The binder covers a surface of a YopX family protein from Lactiplantibacillus pentosus that is built from β-strands and neighboring loops. Hydrophobic side chains lie there among charged ones and accessible backbone groups.

The target sequence is: MIKFRAWDKVQKVMMVPRDMQTDSDGNIFYVEARSLDGEYDEGDLDVFELEQFTGLTDVNGKDIYEGDILENRKYRSIVKFARGKFLADVVGVISRFDLIGEIHGSKVIGNVHANPELLKG

The binder is a nanobody with the starting sequence: QVQLQESGGGLVEAGGSLRLSCLGSGLISSLDAIGWFRQAPGKEREFVASIWTSIDVTNYADSVKGRFTISRDNAKNTVYLQMSSLKPEDTAVYYCAGLAMFEDMVWGQGTQVTVSS

This is the structural model for those sequences.
Amino acid sequence: MIKFRAWDKVQKVMMVPRDMQTDSDGNIFYVEARSLDGEYDEGDLDVFELEQFTGLTDVNGKDIYEGDILENRKYRSIVKFARGKFLADVVGVISRFDLIGEIHGSKVIGNVHANPELLKG
Amino acid sequence: QVQLQESGGGLVEAGGSLRLSCLGSGLISSLDAIGWFRQAPGKEREFVASIWTSIDVTNYADSVKGRFTISRDNAKNTVYLQMSSLKPEDTAVYYCAGLAMFEDMVWGQGTQVTVSS
Repeated sequence: MIKFRAWDKVQKVMMVPRDMQTDSDGNIFYVEARSLDGEYDEGDLDVFELEQFTGLTDVNGKDIYEGDILENRKYRSIVKFARGKFLADVVGVISRFDLIGEIHGSKVIGNVHANPELLKG
Repeated sequence: QVQLQESGGGLVEAGGSLRLSCLGSGLISSLDAIGWFRQAPGKEREFVASIWTSIDVTNYADSVKGRFTISRDNAKNTVYLQMSSLKPEDTAVYYCAGLAMFEDMVWGQGTQVTVSS
């Protein structure tokens, strides 16, 4: 299932997409989104950072999205999408793992927008 | 399709406390955000509090900040509104509501809260 969260970079609030428009190449170029408390915005990807649901869950059954921060016994990592797959980028070092191999021992502890302090390790 | 059912409303004296519950008939984790609204007689429905299912972010209306706390328990498939320091102006029907991508808001049927002097 294709799902997104929409981080509004201007208002600094996470929103739920209401509608999206794609170009002829399938790239999303325009988003309308809202929050439960009545915030609304629309714009291109200068306004929104889209975070895709990965289809995977952490050890506690919590859904994992792009931009989530994962923690295992050894390190924290950031969930990213590149080269057709989801990856776990280890915080503070040049190490990158396939996300599917990391979920067994990891839990979601925050995300890069709401919890930037978790990246200052 | 998630359906929402509120419970826990009632009559309480000013300064008192009450906890509302919102139970989902399907997984509440399938909603992106869940929250509470209220409507007093003759007034428009107003936002009270919300919580995100994928991140631990909560929001509150200014009129309830410091007095109300929203939380969720995924094991019980329930969202709670803990209300403290209640005032007569908190008297209203309280509705649970949910929002998911590309869908209309889903609403519960409401539970009455009455705060007496």

Residues are numbered sequentially along each chain, not by an antibody scheme. At the outset, CDR1 meets target Lys3 and Val16, CDR2 covers target Arg5 and Met14 to Val16, and CDR3 reaches target Pro17 to Met20 and joins the framework around target Leu36. All structures and changes in binding are computed, and none has been checked by experiment. Each mutant is made from, and compared with, the best design so far, called the baseline.

The first mutant combines p.Asp32Gln, p.Ile34Met and p.Asp56Ser. Binder Asp32 forms a salt bridge with target Lys3 and touches Val16, while Ile34 and Asp56 only graze target Leu36 and Lys62, respectively. If these substitutions are introduced, binding is predicted to improve greatly, and the mutant becomes the baseline. Gln32 trades the salt bridge for hydrogen bonds to target Tyr65 and the Phe4 backbone, and binder Ser29 and Ser30 gain contacts with target Lys3 and Met1. Met34 and Ser56 remain peripheral. A better-seated CDR1 may explain the gain, although no substitution is tested alone.

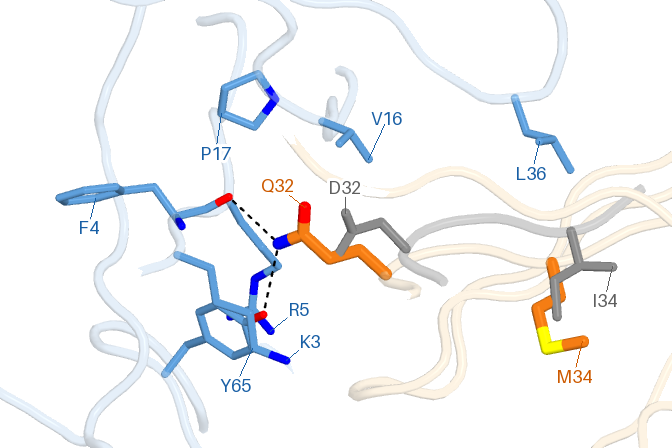
Substitutions p.Asp32Gln and p.Ile34Met near target Lys3, Phe4, Leu36 and Tyr65, with old side chains gray, new ones orange and target residues blue. Only one of the repeated predictions is pictured each time, with dashes for its possible hydrogen bonds; a bond that most other predictions lack is treated as absent in the text.

In CDR2, p.Ser54Asn replaces a serine that hydrogen-bonds to target Arg5 and rests against Tyr65. Predicted binding by this variant resembles that of the baseline, which is retained. Asn54 keeps those contacts and adds target Lys62 and a hydrogen bond to the Asp63 backbone, but binder Ser30 leaves target Met1, perhaps offsetting the gain.

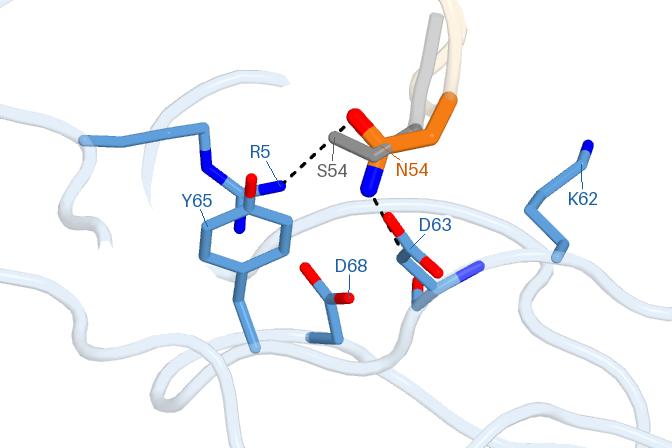
Substitution p.Ser54Asn among target Arg5, Lys62, Asp63 and Tyr65.

The next mutant carries p.Leu27Thr, p.Ser54Glu and p.Phe102Tyr. Leu27 touches target Met1, Ser54 bonds to target Arg5, and Phe102 lies along target Pro17 to Met20. The modelled interface is plausibly far less stable. Contacts with target Met1 and Met20 disappear, as does the bond from Ser29 to target Lys3. Glu54 sits close to target Asp63, where charge repulsion may add to the cost.

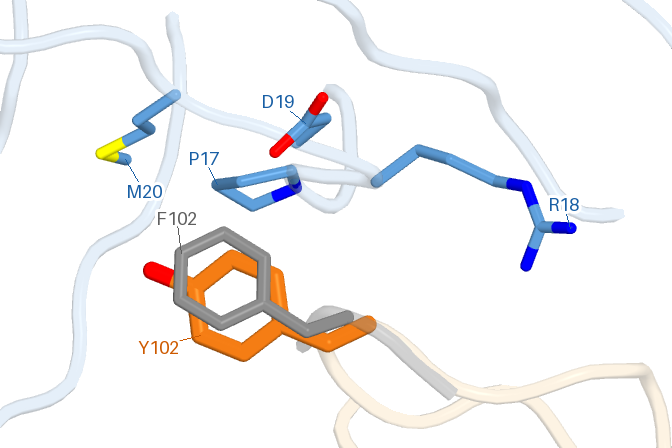
Substitution p.Phe102Tyr beside target Pro17, Arg18, Asp19 and Met20.

In CDR3, p.Met101Asp changes a residue lying against target Lys3, Phe4 and Pro17. If it is introduced, binding is expected to improve, and it joins the baseline. Asp101 still touches Lys3 and Pro17 and now hydrogen-bonds to the Phe4 backbone. A short acceptor probably satisfies this backbone better than methionine does, and the nearby lysine may favor its negative charge.

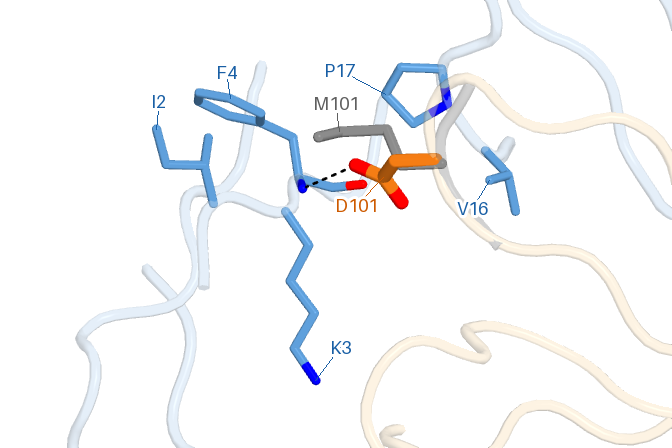
Substitution p.Met101Asp beside target Lys3, Phe4 and Pro17.

Consider next p.Ser29Met, p.Ala33Leu and p.Leu99Ile. Ser29 makes a backbone hydrogen bond to target Lys3, Ala33 skims target Leu36, and Leu99 nestles among target Val16, Arg34, Ser35 and Leu36. Predicted binding trails the baseline by far. The mutant cannot be placed reliably on the target, so crowding around Leu36 is only a conjecture.

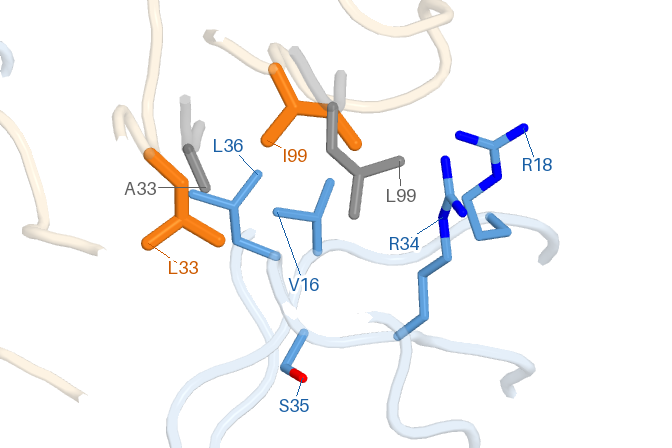
Substitutions p.Leu99Ile and p.Ala33Leu near target Val16, Arg34 and Leu36.

Another mutant unites p.Gly98Asn, p.Asp101Asn and p.Phe102Met. Gly98 scarcely reaches target Leu36, Asp101 bonds to target Phe4, and Phe102 pairs backbone to backbone with target Pro17. The computed interface is plausibly much less stable. No dependable arrangement emerges, though replacing both a glycine and an aromatic ring could reshape CDR3.

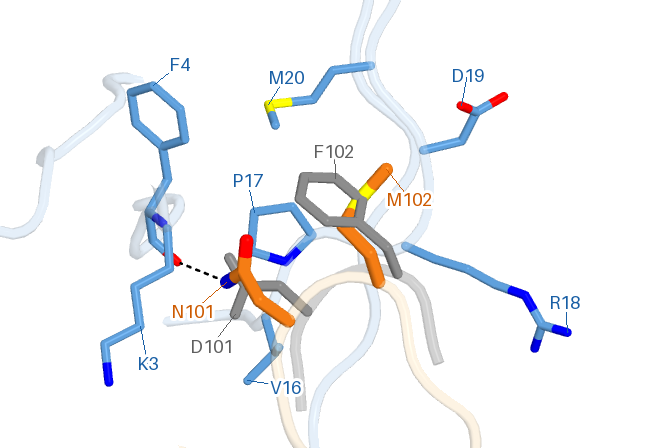
Substitutions p.Phe102Met and p.Asp101Asn near target Lys3, Phe4 and Pro17 to Met20.

The single substitution p.Gln32Val replaces the glutamine that touches target Val16 and hydrogen-bonds to Phe4 and Tyr65. If it is introduced, binding is predicted to weaken sharply. The complex is too uncertain to read, but a valine side chain cannot form those hydrogen bonds, which suggests that they matter.

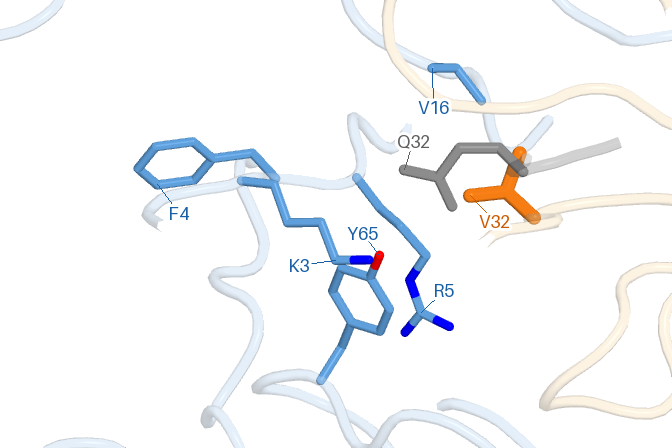
Substitution p.Gln32Val among target Phe4, Val16 and Tyr65.

Now take p.Ile55Leu, p.Val57Leu and p.Met105Ile. Ile55 contacts target Arg5, Met14 and Asn111, Val57 brushes target Ala114, and Met105 leans on target Leu36. Predicted binding surpasses that of the baseline, and all three are carried forward. Leu55 and Ile105 keep the same partners, while Leu57 lightly meets target Met14. Binder Ala33 settles against target Leu36, and Ser54 adds a backbone hydrogen bond to target Arg5. Together, these changes of hydrophobic shape seem to refine the fit.

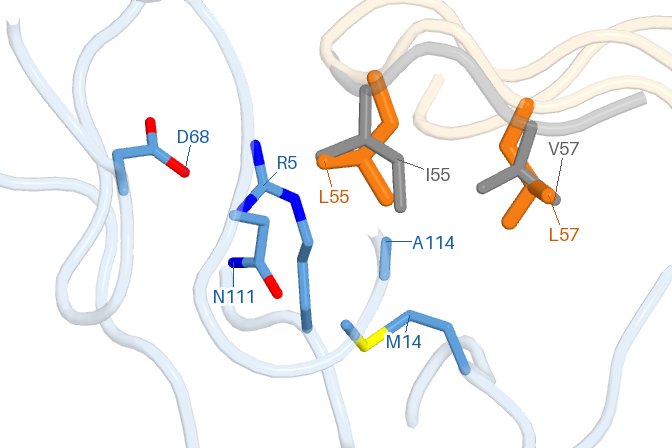
Substitutions p.Ile55Leu and p.Val57Leu near target Arg5, Met14, Asn111 and Ala114.

The substitutions p.Ser54Asp, p.Asn59His and p.Ile105Arg alter residues that meet target Arg5 and Tyr65, Asp37, and Leu36, respectively. The resulting interface is plausibly far less stable in the prediction, with no trustworthy geometry. An acid near target Asp63 and a charge against hydrophobic Leu36 are both possible liabilities.

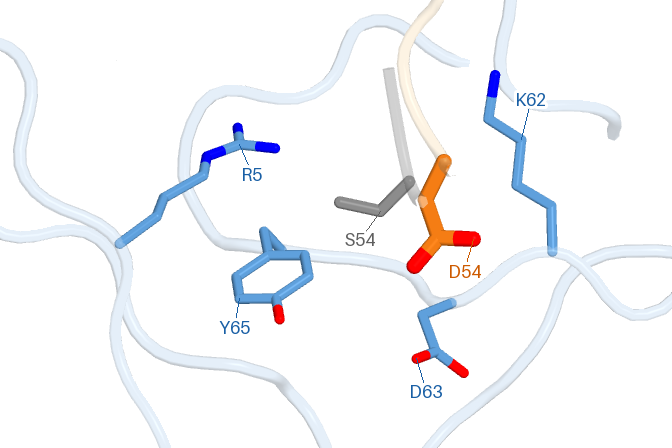
Substitution p.Ser54Asp among target Arg5, Lys62, Asp63 and Tyr65.

A further mutant has p.Leu57Phe, p.Ala100Glu and p.Asp101Glu. Leu57 grazes target Met14, Ala100 grazes target Val16 and Pro17, and Asp101 bonds to target Phe4. If these are introduced, binding is expected to weaken greatly. Phe57 reaches target Ala114, Glu100 stays marginal and Glu101 keeps the Phe4 bond. However, CDR1 releases target Met1, and Ser54 loses its backbone bond to target Arg5, so the larger side chains may displace the binder.

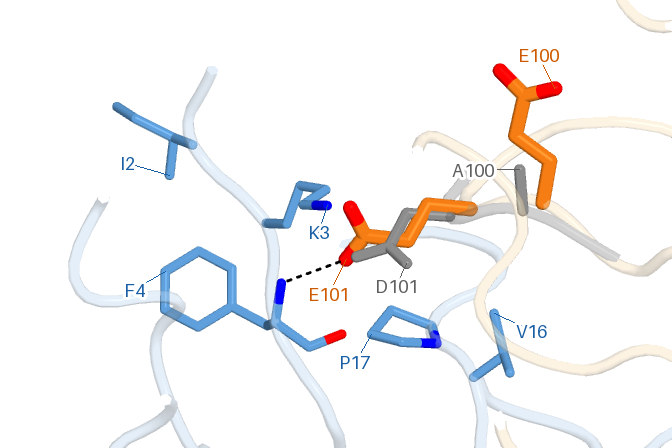
Substitutions p.Asp101Glu and p.Ala100Glu beside target Lys3, Phe4, Val16 and Pro17.

Next come p.Ser54Leu, p.Leu99Phe and p.Phe102His, at residues that respectively bond to target Arg5, lie between target Val16 and Leu36, and cover target Pro17 to Met20. Computed binding falls far behind the baseline, and the binder's position is unresolved. Loss of the serine hydroxyl or added bulk at position 99 could contribute.

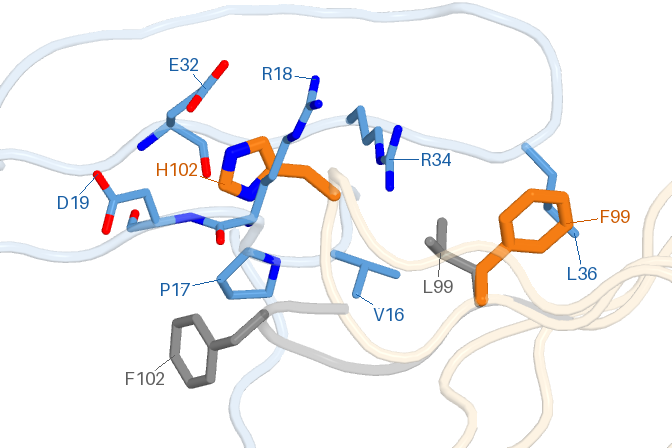
Substitutions p.Phe102His and p.Leu99Phe, laid onto the earlier design's pose, near target Val16 to Asp19, Arg34 and Leu36.

On its own, p.Ile105Tyr puts an aromatic ring where isoleucine touches target Leu36. The modelled interface is plausibly much less stable. Tyr105 keeps Leu36 and adds target Arg34 and a hydrogen bond to the Ser35 backbone. Yet binder Leu27 and Asn59 lose target Met1 and Asp37, and Ser54 loses its backbone bond to target Arg5. The ring apparently gains local contacts at the expense of the overall fit.

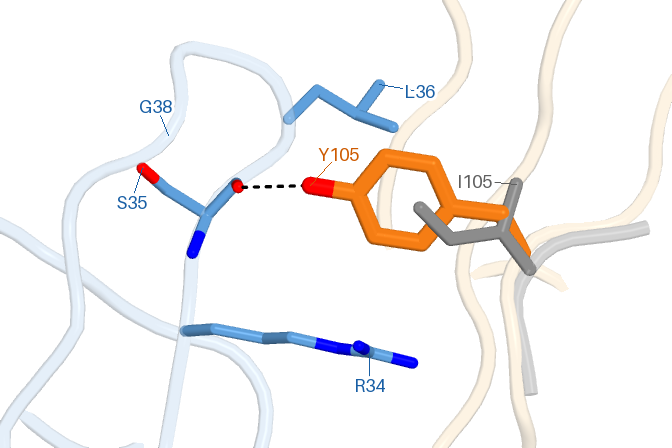
Substitution p.Ile105Tyr beside target Arg34, Ser35 and Leu36.

With p.Ser30Asp, p.Leu99Phe and p.Asp101Gly, the affected residues touch target Met1, the patch around Val16 and Leu36, and the Phe4 backbone, respectively. If all are introduced, binding is predicted to weaken severely. No credible complex shows why, although glycine has no side chain to offer Phe4, and phenylalanine may overfill the leucine's site.

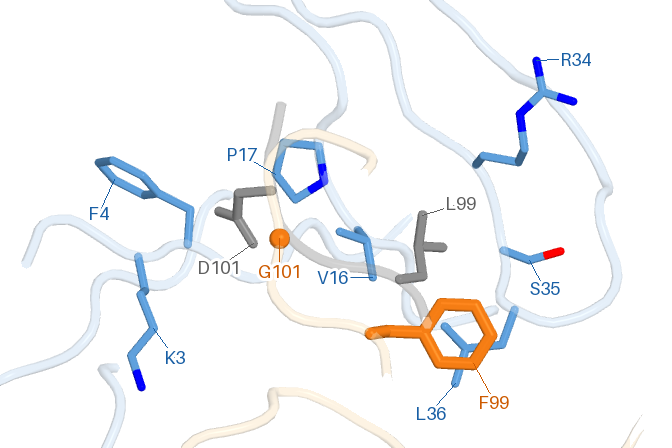
Substitutions p.Leu99Phe and p.Asp101Gly near target Phe4, Val16, Pro17 and Leu36.

Another combination is p.Gln32Asn, p.Trp52Val and p.Asn59His. Gln32 bonds to target Phe4 and Tyr65, Trp52 spreads over target Arg5 and Met14 to Val16, and Asn59 touches target Asp37. Predicted binding lags far behind the baseline. The new contacts cannot be assigned, but asparagine may lack glutamine's reach, and valine offers much less surface than tryptophan.

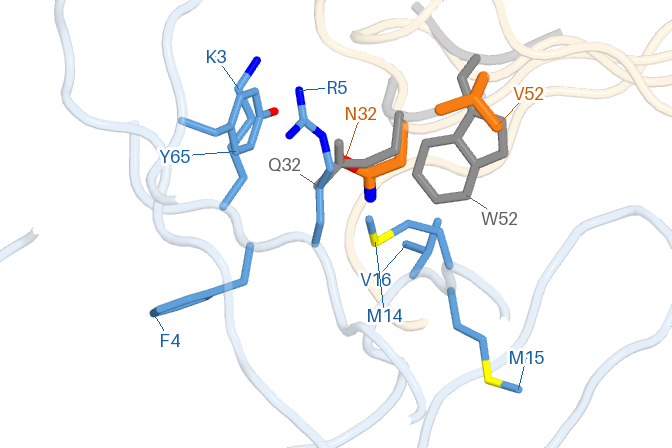
Substitutions p.Gln32Asn and p.Trp52Val, laid onto the earlier design's pose, near target Phe4, Met14 to Val16 and Tyr65.

The set p.Ser30Phe, p.Gln32Ala and p.Leu99Ile replaces, in order, a contact with target Met1, the hydrogen-bond partner of Phe4 and Tyr65, and the leucine against Val16 and Arg34 to Leu36. The computed interface is plausibly less stable. Phe30 keeps target Met1, but Ala32 retains only target Val16, and Ile99 loses target Ser35. Although Ile105 gains target Arg34, binder Leu27, Ala33 and Ser54 each give up an interaction, and the losses probably dominate.

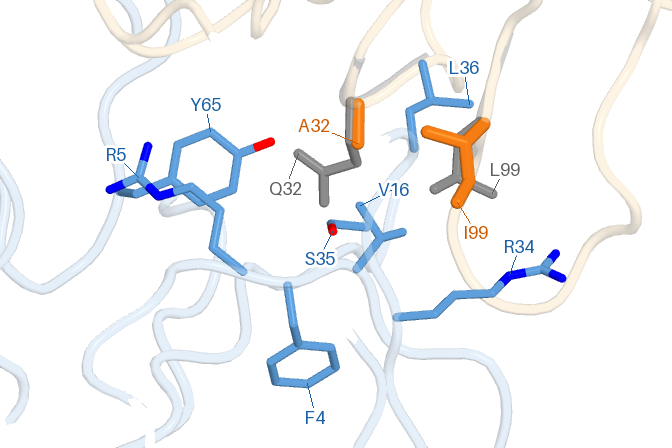
Substitutions p.Leu99Ile and p.Gln32Ala among target Phe4, Val16, Ser35, Leu36 and Tyr65.

Now consider p.Ser29Ala, p.Leu55Arg and p.Ile105Pro. Ser29 bonds to target Lys3, Leu55 sits against target Arg5, Met14 and Asn111, and Ile105 touches target Leu36. If these are introduced, binding is expected to weaken greatly. No reliable placement results, but Arg55 could repel target Arg5, and proline could distort CDR3.

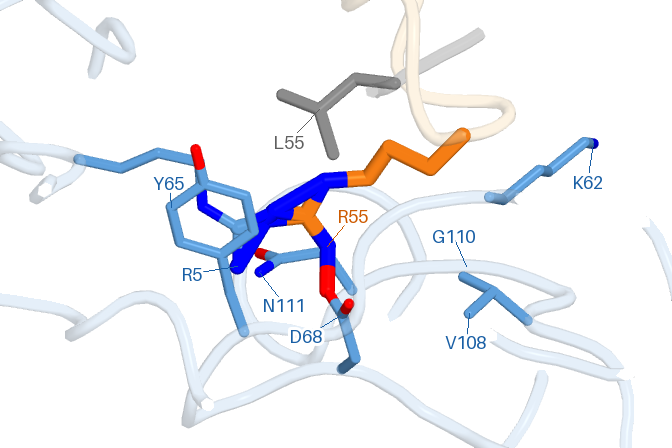
Substitution p.Leu55Arg near target Arg5, Tyr65, Asp68 and Asn111.

The best design overall carries p.Asp32Gln, p.Ile34Met, p.Ile55Leu, p.Asp56Ser, p.Val57Leu, p.Met101Asp and p.Met105Ile, and is predicted to bind far better than the start, with a confidently modelled interface.

Its sequence is: QVQLQESGGGLVEAGGSLRLSCLGSGLISSLQAMGWFRQAPGKEREFVASIWTSLSLTNYADSVKGRFTISRDNAKNTVYLQMSSLKPEDTAVYYCAGLADFEDIVWGQGTQVTVSS

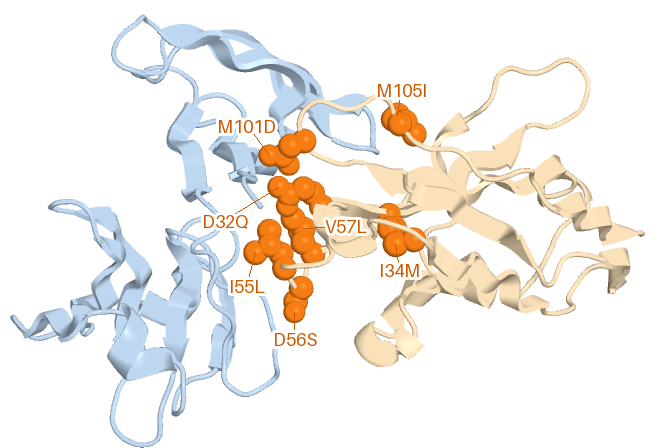
The final complex, with the target pale blue, the binder pale orange and side chains that differ from the start as orange spheres.

The predictions favor a binder that meets the target's Phe4 backbone with polar side chains: glutamine at position 32, which also reaches target Tyr65, and aspartate at 101. Single substitutions support both choices. Around target Leu36, they favor aliphatic Ala33, Leu99 and Ile105, backed by framework Phe37 and Phe47. Binder Trp52 and Leu55 cover the area of target Met14, and Phe102 lies along target Pro17 to Met20, though these positions are varied only in combination. At position 54, neutral serine or asparagine serves to hydrogen-bond to target Arg5.

The predictions disfavor valine at 32 and tyrosine at 105. Less directly, combined substitutions argue against an acid at 54, arginine at 55 or 105, and replacement of Leu99 or Phe102. A new contact appears worthwhile only when the rest of the interface, from target Met1 to Arg5 and Leu36, stays in place.